Nanobody design against 2-iminobutanoate/2-iminopropanoate deaminase

The target is 2-iminobutanoate/2-iminopropanoate deaminase: MASVVRKIISTAKAPAPLGAYSQAVLVDRTMYIAGQIGIEPSSGQLVSGGVKEEAKQAFKNLGEILKAAGCDFSNVVKTTVLMADMKDFSDMNDIYGQFFKSNCPARVSFQVAALPKGARIEIEAIAIQGPIQNVPASL

The starting nanobody, numbered sequentially along its chain: DVQLVESGGGVVQPGGSLRLSCVASGYTDGLLVIGWYRQAPGKEREKVAHILFDGDTDYADSAKGRFTISRDESKNTVYLQMNSLRPEDTAAYYCRADPFFSSPPYWGQGTLVTVSS

Predicted structure:
């Protein structure tokens, strides 16, 4: 049996990893993407303006990592949305829906005790590299 | 599906009060949050207040101290009590529900509130 191919995905257009993690790891066609918060890559600072502005920046960071692997948001099959406060859910969902409109990924969202740098939102994703055929569910 | 029907809009003088109602029907057990948004002519729709499945509430700064959101689960109804109304509160008021599931939010058709100066 041939060995599994693992590739480290990296882009300067998303926040640099610090220490013992990668922005994403591609194993064959499955890409595991590190959690993204609303850090502006060039400044290294969390954007101001609350959960909506942080979500926009977090999705921008996610988008750059996807692009570095030849992917876009349509390649995302799973998201995990970590929130500082569930009161922000509707605002988060408005931004989320700008990036995922059809054939949406499976999603979980929940409140955590704290996020890095006091962020209001963190987004983790799994994507499948290459073309995807969407077929209707058979029930 | 969930259907949302608003009522209680009308014309009121500055300083007056109105109570808006949003009746939810259909599969309402999957809803995480229900709340109120408003849209004045030429402006973007903005959040006013919402209530989470556990009863916790949140308000926009413009609503704090004047508006109260509440829920009557026996009637599947969410209320917005609006006191000390101002001309800038004039808008179409929309009920919105966000489900736990990965799906678009549900919207009502709106009820008009006019605060005449």
């Amino acid at each position: 049996m041939a060995s599994v191919v693992r590739k480290i995905i990296s882009t300067a257009k998303a926040p640099a990893p610090l220490g013992a993690y990668s922005q994403a790891v591609l194993v064959d066609r499955t890409m595991y993407i590190a959690g993204q918060i609303g850090i502006e890559p060039s400044s290294g600072q969390l954007v101001s303006g609350g959960v909506k502005e942080e979500a926009k920046q977090a999705f921008k960071n996610l988008g750059e990592i996807l692009k570095a692997a030849g992917c876009d948001f349509s390649n995302v099959v799973k998201t995990t949305v970590l929130m500082a406060d569930m009161k922000d859910f509707s605002d988060m969902n408005d931004i989320y829906g700008q990036f995922f409109k059809s054939n949406c990924p499976a999603r979980v969202s929940f409140q955590v005790a704290a996020l890095p740098k006091g962020a209001r939102i963190e987004i983790e994703a799994i994507a499948i590299q290459g073309p995807i055929q969407n077929v209707p569910a058979s029930l | 599906d969930v259907q949302l029907v608003e009522s209680g809009g009308g014309v009121v003088q500055p300083g007056g009060s109105l109570r808006l109602s949003c009746v939810a029907s259909g599969y309402t057990d999957g809803l995480l949050v229900i709340g109120w948004y408003r849209q004045a002519p030429g402006k973007e729709r903005e959040k006013v207040a919402h209530i989470l499945f556990d009863g916790d509430t949140d308000y926009a700064d413009s609503a704090k101290g004047r508006f109260t959101i509440s829920r009557d689960e026996s009637k599947n109804t969410v209320y917005l009590q609006m006191n000390s109304l101002r001309p800038e509160d004039t808008a179409a008021y929309y009920c919105r529900a966000d489900p736990f599931f990965s799906s678009p939010p549900y919207w009502g058709q709106g009820t008009l509130v006019t605060v005449s100066s």

All structures and outcomes here are computed predictions, untested by experiment.

Let's talk about H50E+F101R. It is predicted to help binding and becomes the running best. In CDR2, His50 lies against target Lys87 and hydrogen-bonds to its backbone, whereas Glu50 bonds to target Ser90 in the same helix. Framework Lys47 also picks up Ser90, while CDR3's Asp98 loses its bond there. Further along CDR3, Phe101 only grazes target Arg107, but Arg101 bonds to it through the backbone, and binder Ser102 settles against it. Either change could be responsible.

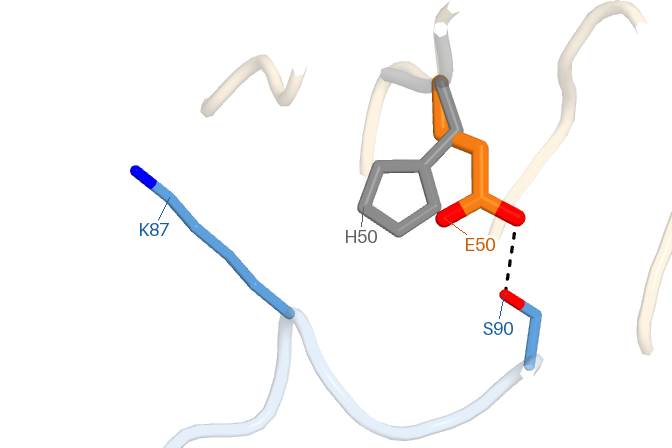
H50E near target Lys87 and Ser90, with the old side chain gray, the new one orange and target residues blue. In every panel, a dashed line is a polar contact in that particular model; the text goes by what most predictions agree on, which may be fewer bonds.

The predicted effect of D58Y+S102R on binding, judged against the running best, is a large reduction. Asp58 in CDR2 rests against target Lys87, and Ser102 against target Arg107. The variant cannot be placed reliably, so its contacts are unknown. Removing an acid beside a lysine and adding a bulky cation beside an arginine could both hurt.

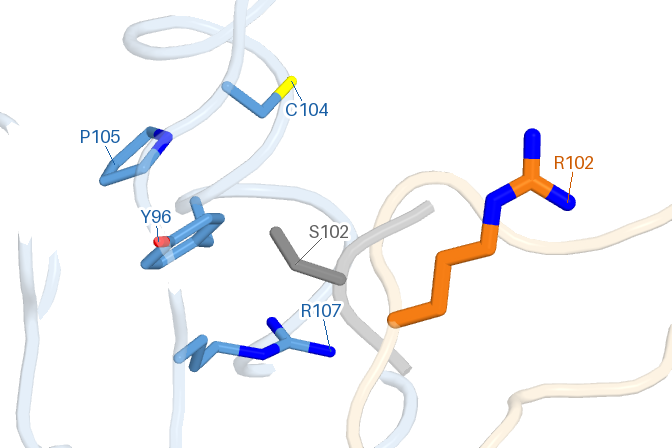
S102R with target Tyr96, Cys104, Pro105 and Arg107.

When E50D+L52V is introduced, the modelled complex is far weaker, with no dependable binding position. Both changes shorten CDR2 side chains. Aspartate may not reach target Ser90 as Glu50 does, and valine may not cover target Met86 and Lys87 as Leu52 does.

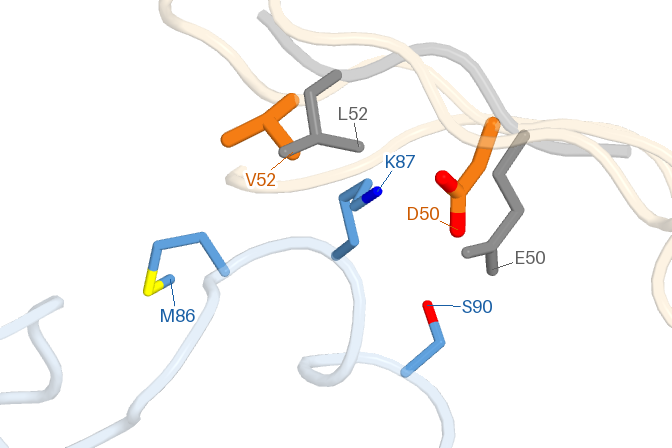
L52V and E50D with target Met86, Lys87 and Ser90.

With R96Y+F100Y, the binder likely ranks far below the running best, and its placement is uncertain. Arg96 in CDR3 forms a salt bridge with target Asp94 and bonds to the backbone of target Ser90, whereas binder Phe100 only brushes target Arg107. Tyrosine cannot supply that salt bridge, which makes position 96 a suspect, though the added hydroxyl at 100 may also matter.

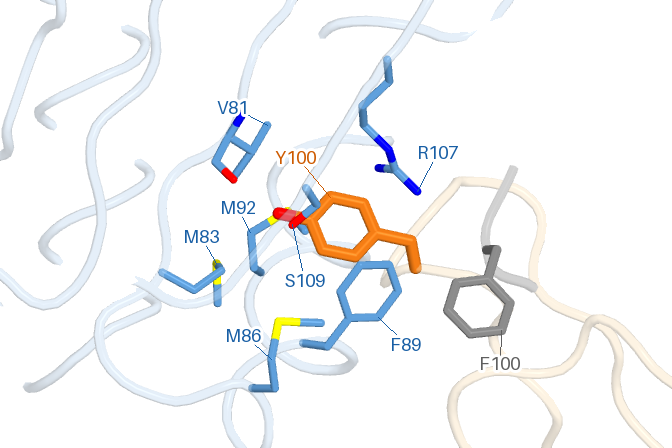
F100Y, laid onto the earlier design's pose, with target residues including Met86, Phe89, Arg107 and Ser109.

Let's talk about D98W+S103E. It is predicted to hurt binding badly, leaving no convincing complex. Asp98 sits against target Phe89 and Ser90 and hydrogen-bonds to target Asn93, while binder Ser103 lightly contacts Asn93 and target Arg107. Tryptophan probably overfills a snug polar site, although the new glutamate is not cleared of blame.

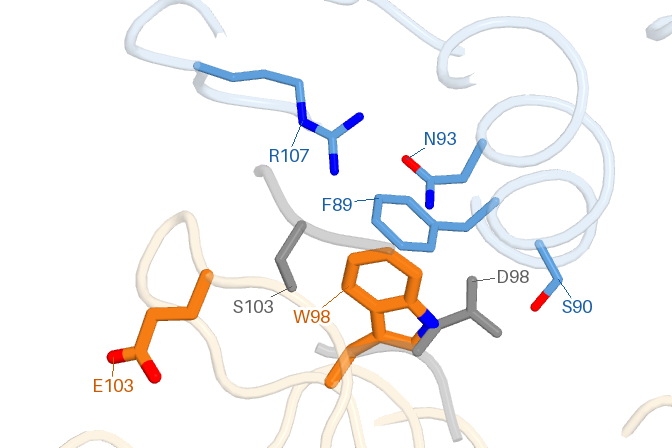
D98W and S103E with target Phe89, Ser90, Asn93 and Arg107.

The computed effect of D98L+P105Y on binding is also a large reduction, again without a reliable placement. Leucine is much nearer aspartate in size but cannot make its bond to target Asn93, hinting that polarity matters at 98. Binder Pro105 hardly meets Asn93, yet replacing it could alter the shape of CDR3.

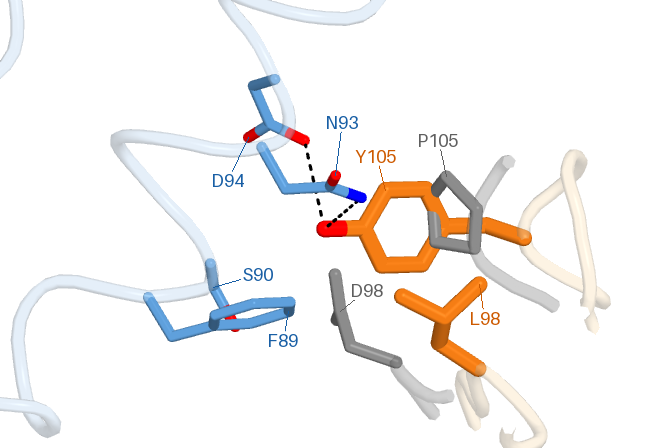
D98L and P105Y with target Phe89, Ser90, Asn93 and Asp94.

When L32A is introduced, the predicted complex is much tighter, and this becomes the running best. Leu32 in CDR1 lies against target Met86 and Phe89, while Ala32 keeps only Phe89. A lost contact does not itself explain the gain. My inference is that leucine crowds this hydrophobic patch and alanine lets the neighboring loops seat better.

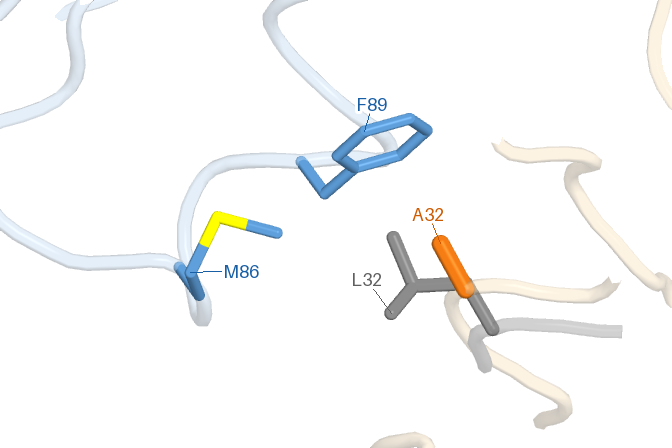
L32A with target Met86 and Phe89.

With S102L+S103Q, the binder likely ranks below the running best. Ser102 now nestles between target Tyr96 and Arg107 and hydrogen-bonds to the tyrosine. Leu102 loses that bond and only skims Arg107, and binder Arg101 loses its backbone bond there. Gln103 turns a glancing contact with target Asn93 into a hydrogen bond, apparently without making up the loss.

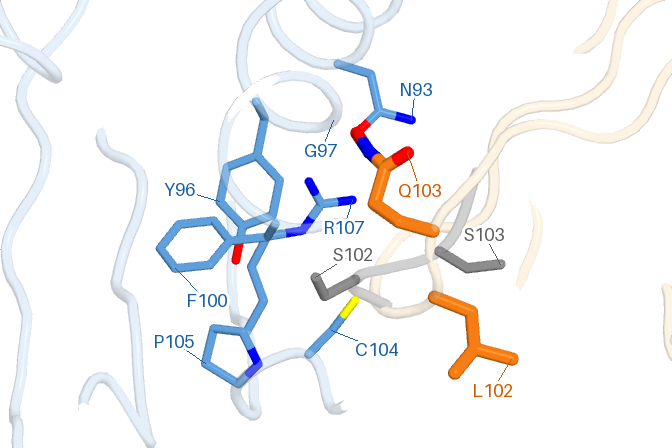
S102L and S103Q with target residues including Asn93, Tyr96, Pro105 and Arg107.

Let's talk about R96K+F100A. It is expected to hurt binding severely. Lys96 keeps the salt bridge to target Asp94 but loses arginine's bond to the target Ser90 backbone, and binder Asp98 ends up close to the like-charged Asp94. Ala100 retains the backbone bond that binder Phe100 now makes to target Arg107, and binder Ser102 gains one to the backbone of target Pro105. Charge alone may be insufficient at 96, though losing the ring at 100 could also be costly.

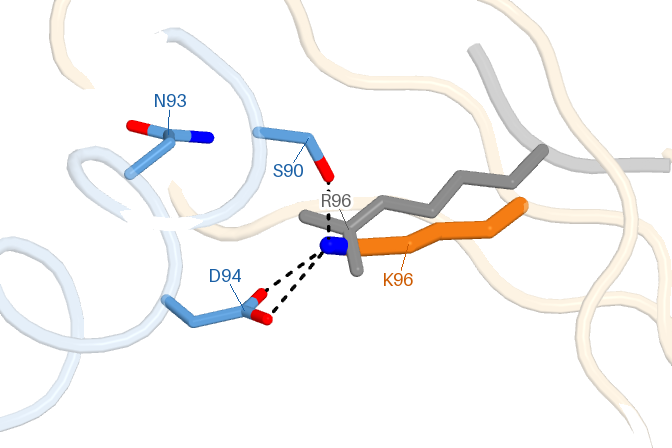
R96K with target Ser90, Asn93 and Asp94.

The predicted effect of V33A+E50G on binding is a reduction. Val33, beside CDR1's Ala32, rests on target Phe89, whereas Ala33 merely brushes target Ser90. Gly50 has no lasting contact. Framework Tyr37 and Lys47 lose their bonds to Ser90, and Lys47 its salt bridge to target Asp91, although binder Asp98 regains Ser90. This suggests that Glu50 organizes a polar network, but the lost valine contact may count too.

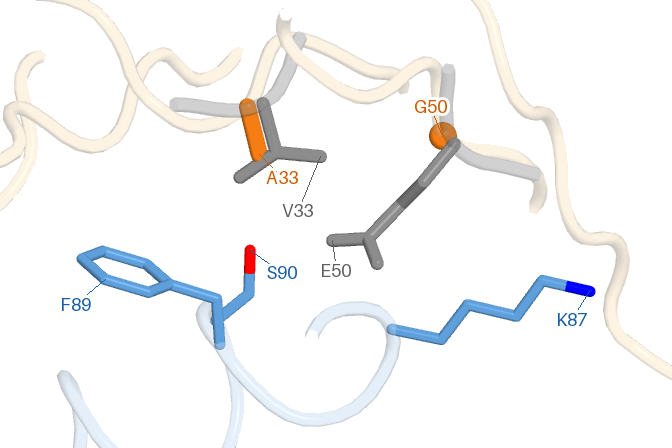
V33A and E50G with target Lys87, Phe89 and Ser90.

When R101Y+S103R is introduced, the modelled complex is about as tight as before, so the running best stays. Tyr101 makes the same backbone bond to target Arg107 as Arg101, which suggests that this side chain matters little. Arg103, like serine, only grazes target Asn93, and binder Phe100 gains contact with target Met86 to no clear benefit.

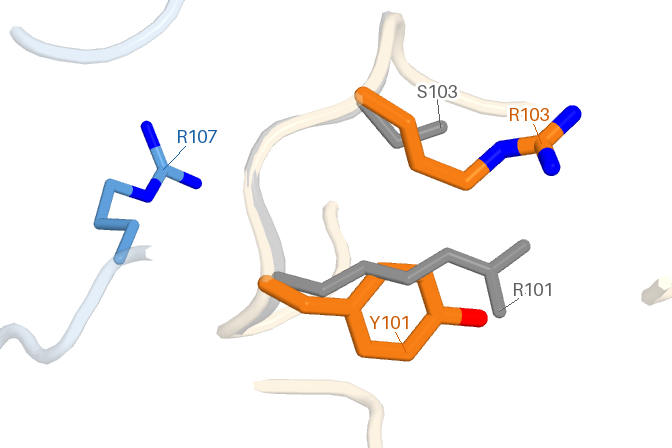
R101Y and S103R with target Arg107.

With L52F+F100L, the binder likely ranks alongside the running best, which is retained. Phe52 keeps leucine's contact with target Lys87 but gives up target Met86. Leu100 preserves the backbone bond to target Arg107 and adds contact with target Phe89. The loss and gain may cancel, or both may be minor.

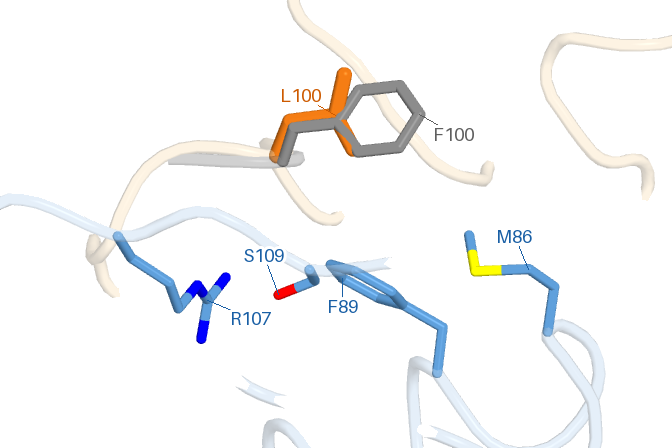
F100L with target Met86, Phe89, Arg107 and Ser109.

Let's talk about S102F. It is predicted to hurt binding. The serine's bond to target Tyr96 and close fit against target Arg107 give way to glancing contacts with Arg107 and target Asn93, and binder Arg101 again loses its backbone bond. This single change agrees with the arginine and leucine variants: the site seems to need something small and polar, with bulk displacing the loop.

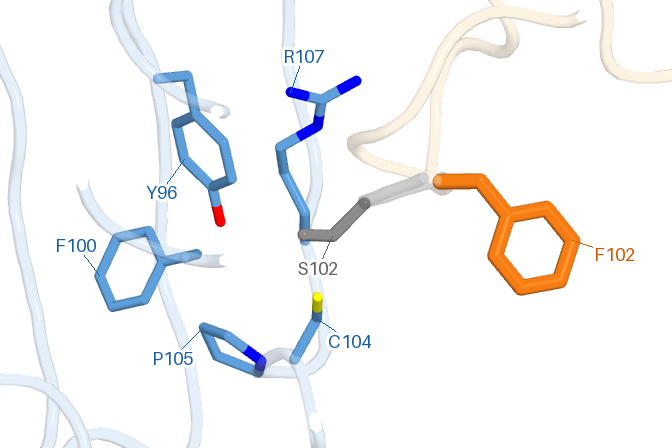
S102F with target Tyr96, Phe100, Cys104, Pro105 and Arg107.

The computed effect of F100W+S103G on binding is an improvement, giving a new running best. Trp100 keeps the backbone bond to target Arg107 and spreads its larger ring over target Met86 and Phe89. Gly103 replaces serine's light contacts with a backbone bond to target Asn93, and binder Ser102 gains a bond to the backbone of target Pro105. Better hydrophobic coverage and a more pliable turn are both plausible, and this step cannot separate them.

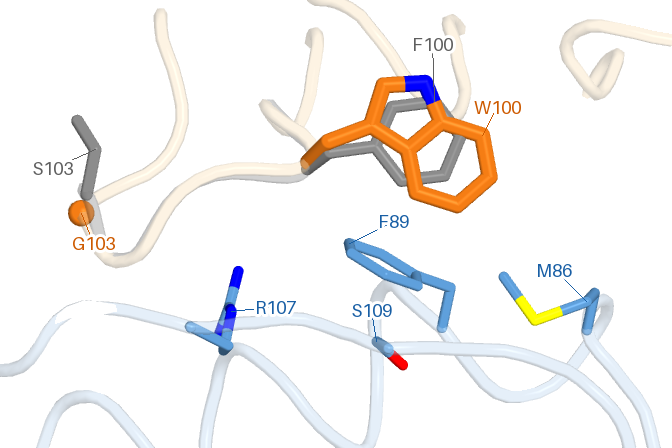
F100W and S103G with target Met86, Phe89, Arg107 and Ser109.

When L52I+P99G is introduced, the predicted complex is weaker. Ile52 meets target Met86 and Lys87 as leucine does, Gly99 keeps proline's backbone bond to target Arg107, and binder Phe53 even gains contact with Met86. The contacts do not explain the decline, though glycine may loosen a loop that proline holds in shape.

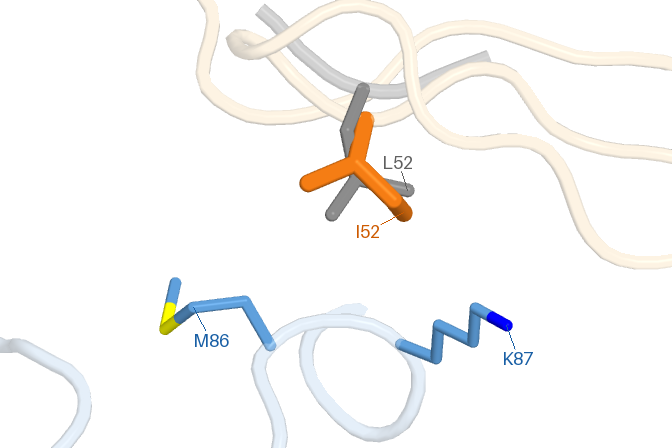
L52I with target Met86 and Lys87.

With E50W+P104S, the binder likely ranks below the running best. Trp50 bonds to the backbone of target Lys87 instead of to target Ser90, and binder Tyr37 and Lys47 lose Ser90 too. Ser104 drops proline's faint contact with target Asn93. Binder Val33 takes over from Trp100 on target Phe89, while binder Asp98 and Ser102 gain bonds to Ser90 and Asn93, respectively. As with Gly50, the disrupted Ser90 network is a plausible cause.

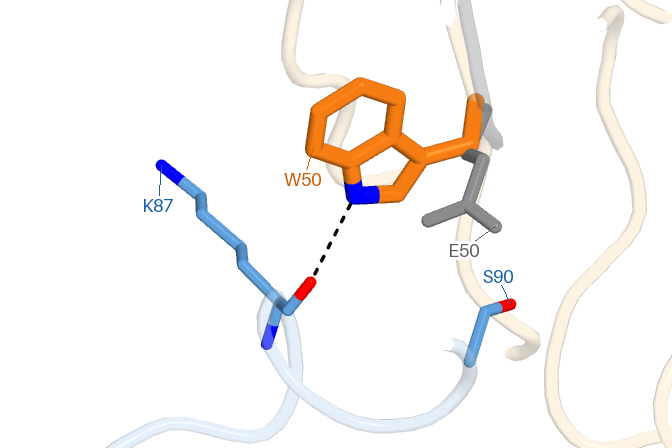
E50W with target Lys87 and Ser90.

Let's talk about A32L+E50H, which restores two starting residues. It is predicted to hurt binding greatly. Leu32 again reaches target Met86 as well as Phe89, and His50 leaves target Ser90 to lean on Lys87. Binder Asp98 regains Ser90, but Tyr37 and Lys47 lose it, and Pro99 loses its backbone bond to target Arg107. This fits both crowding at 32 and a preference for glutamate at 50.

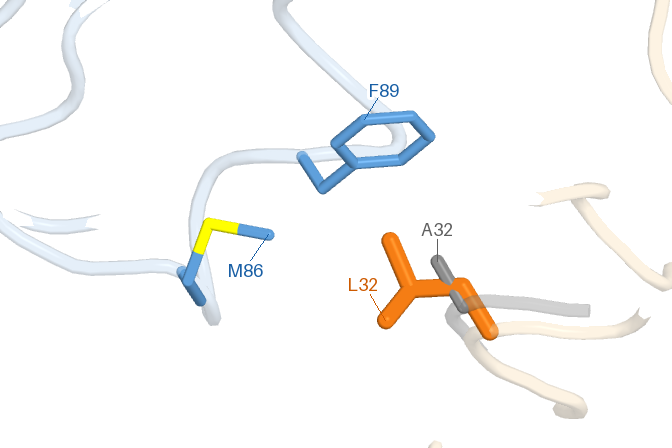
A32L with target Met86 and Phe89.

The predicted effect of D56Q on binding is neutral, and the running best stands. Asp56 in CDR2 forms a salt bridge with target Lys87, while Gln56 simply lies against it. That charge pair seems dispensable, perhaps because water competes for it.

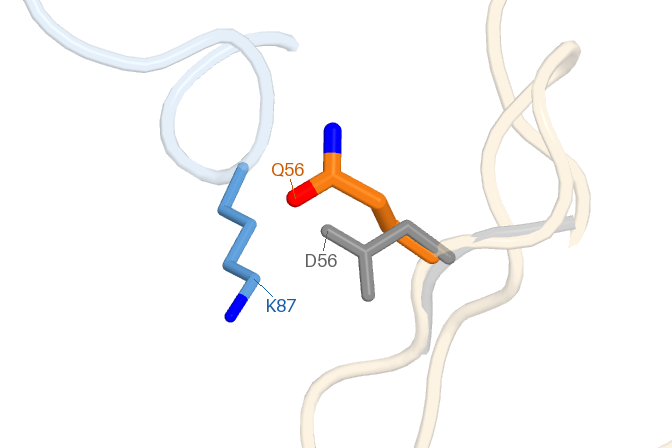
D56Q with target Lys87.

The best design overall carries L32A+H50E+F100W+F101R+S103G. It is predicted to bind far better than the start, with moderate confidence in the modelled interface.

Its sequence is: DVQLVESGGGVVQPGGSLRLSCVASGYTDGLAVIGWYRQAPGKEREKVAEILFDGDTDYADSAKGRFTISRDESKNTVYLQMNSLRPEDTAAYYCRADPWRSGPPYWGQGTLVTVSS

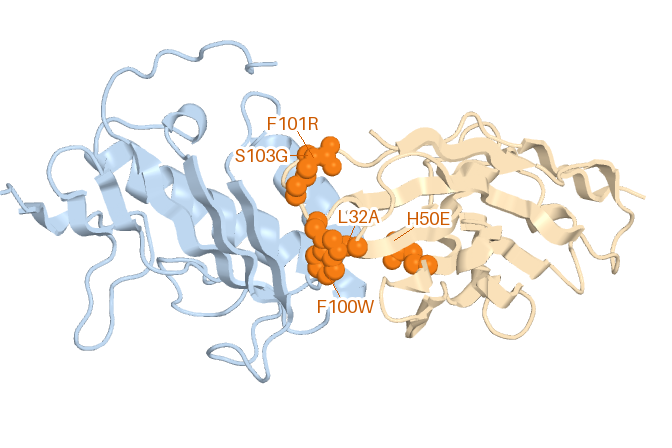
The final complex, with the target pale blue, the binder pale orange and side chains that differ from the start as orange spheres.

For this target, the predictions favor a binder that covers the hydrophobic patch at Met86 and Phe89 without crowding it. Alanine at binder position 32 is the clearest gain, and tryptophan at 100 fits well, though its benefit is entangled with that of Gly103. Leu52 covers target Met86 and Lys87, with phenylalanine apparently tolerated.

The polar face of the same target helix favors specific partners: binder Glu50, Tyr37 and Lys47 around Ser90, Lys47 on Asp91, Arg96 on Asp94, and Asp98 on Asn93. Every variant replacing Glu50, Arg96 or Asp98 fares worse, although each carries a second change. The charge at binder position 56 appears optional.

Along the target's strand, the predictions favor CDR3 backbone bonds to Arg107 from positions 99 to 101, with latitude in the side chain at 101, and a small serine at 102 to bond with target Tyr96. They argue against bulk at 32 or 102 and, more tentatively, against a hydrophobic residue at 98, a shorter or uncharged one at 50, or removing the CDR3 prolines.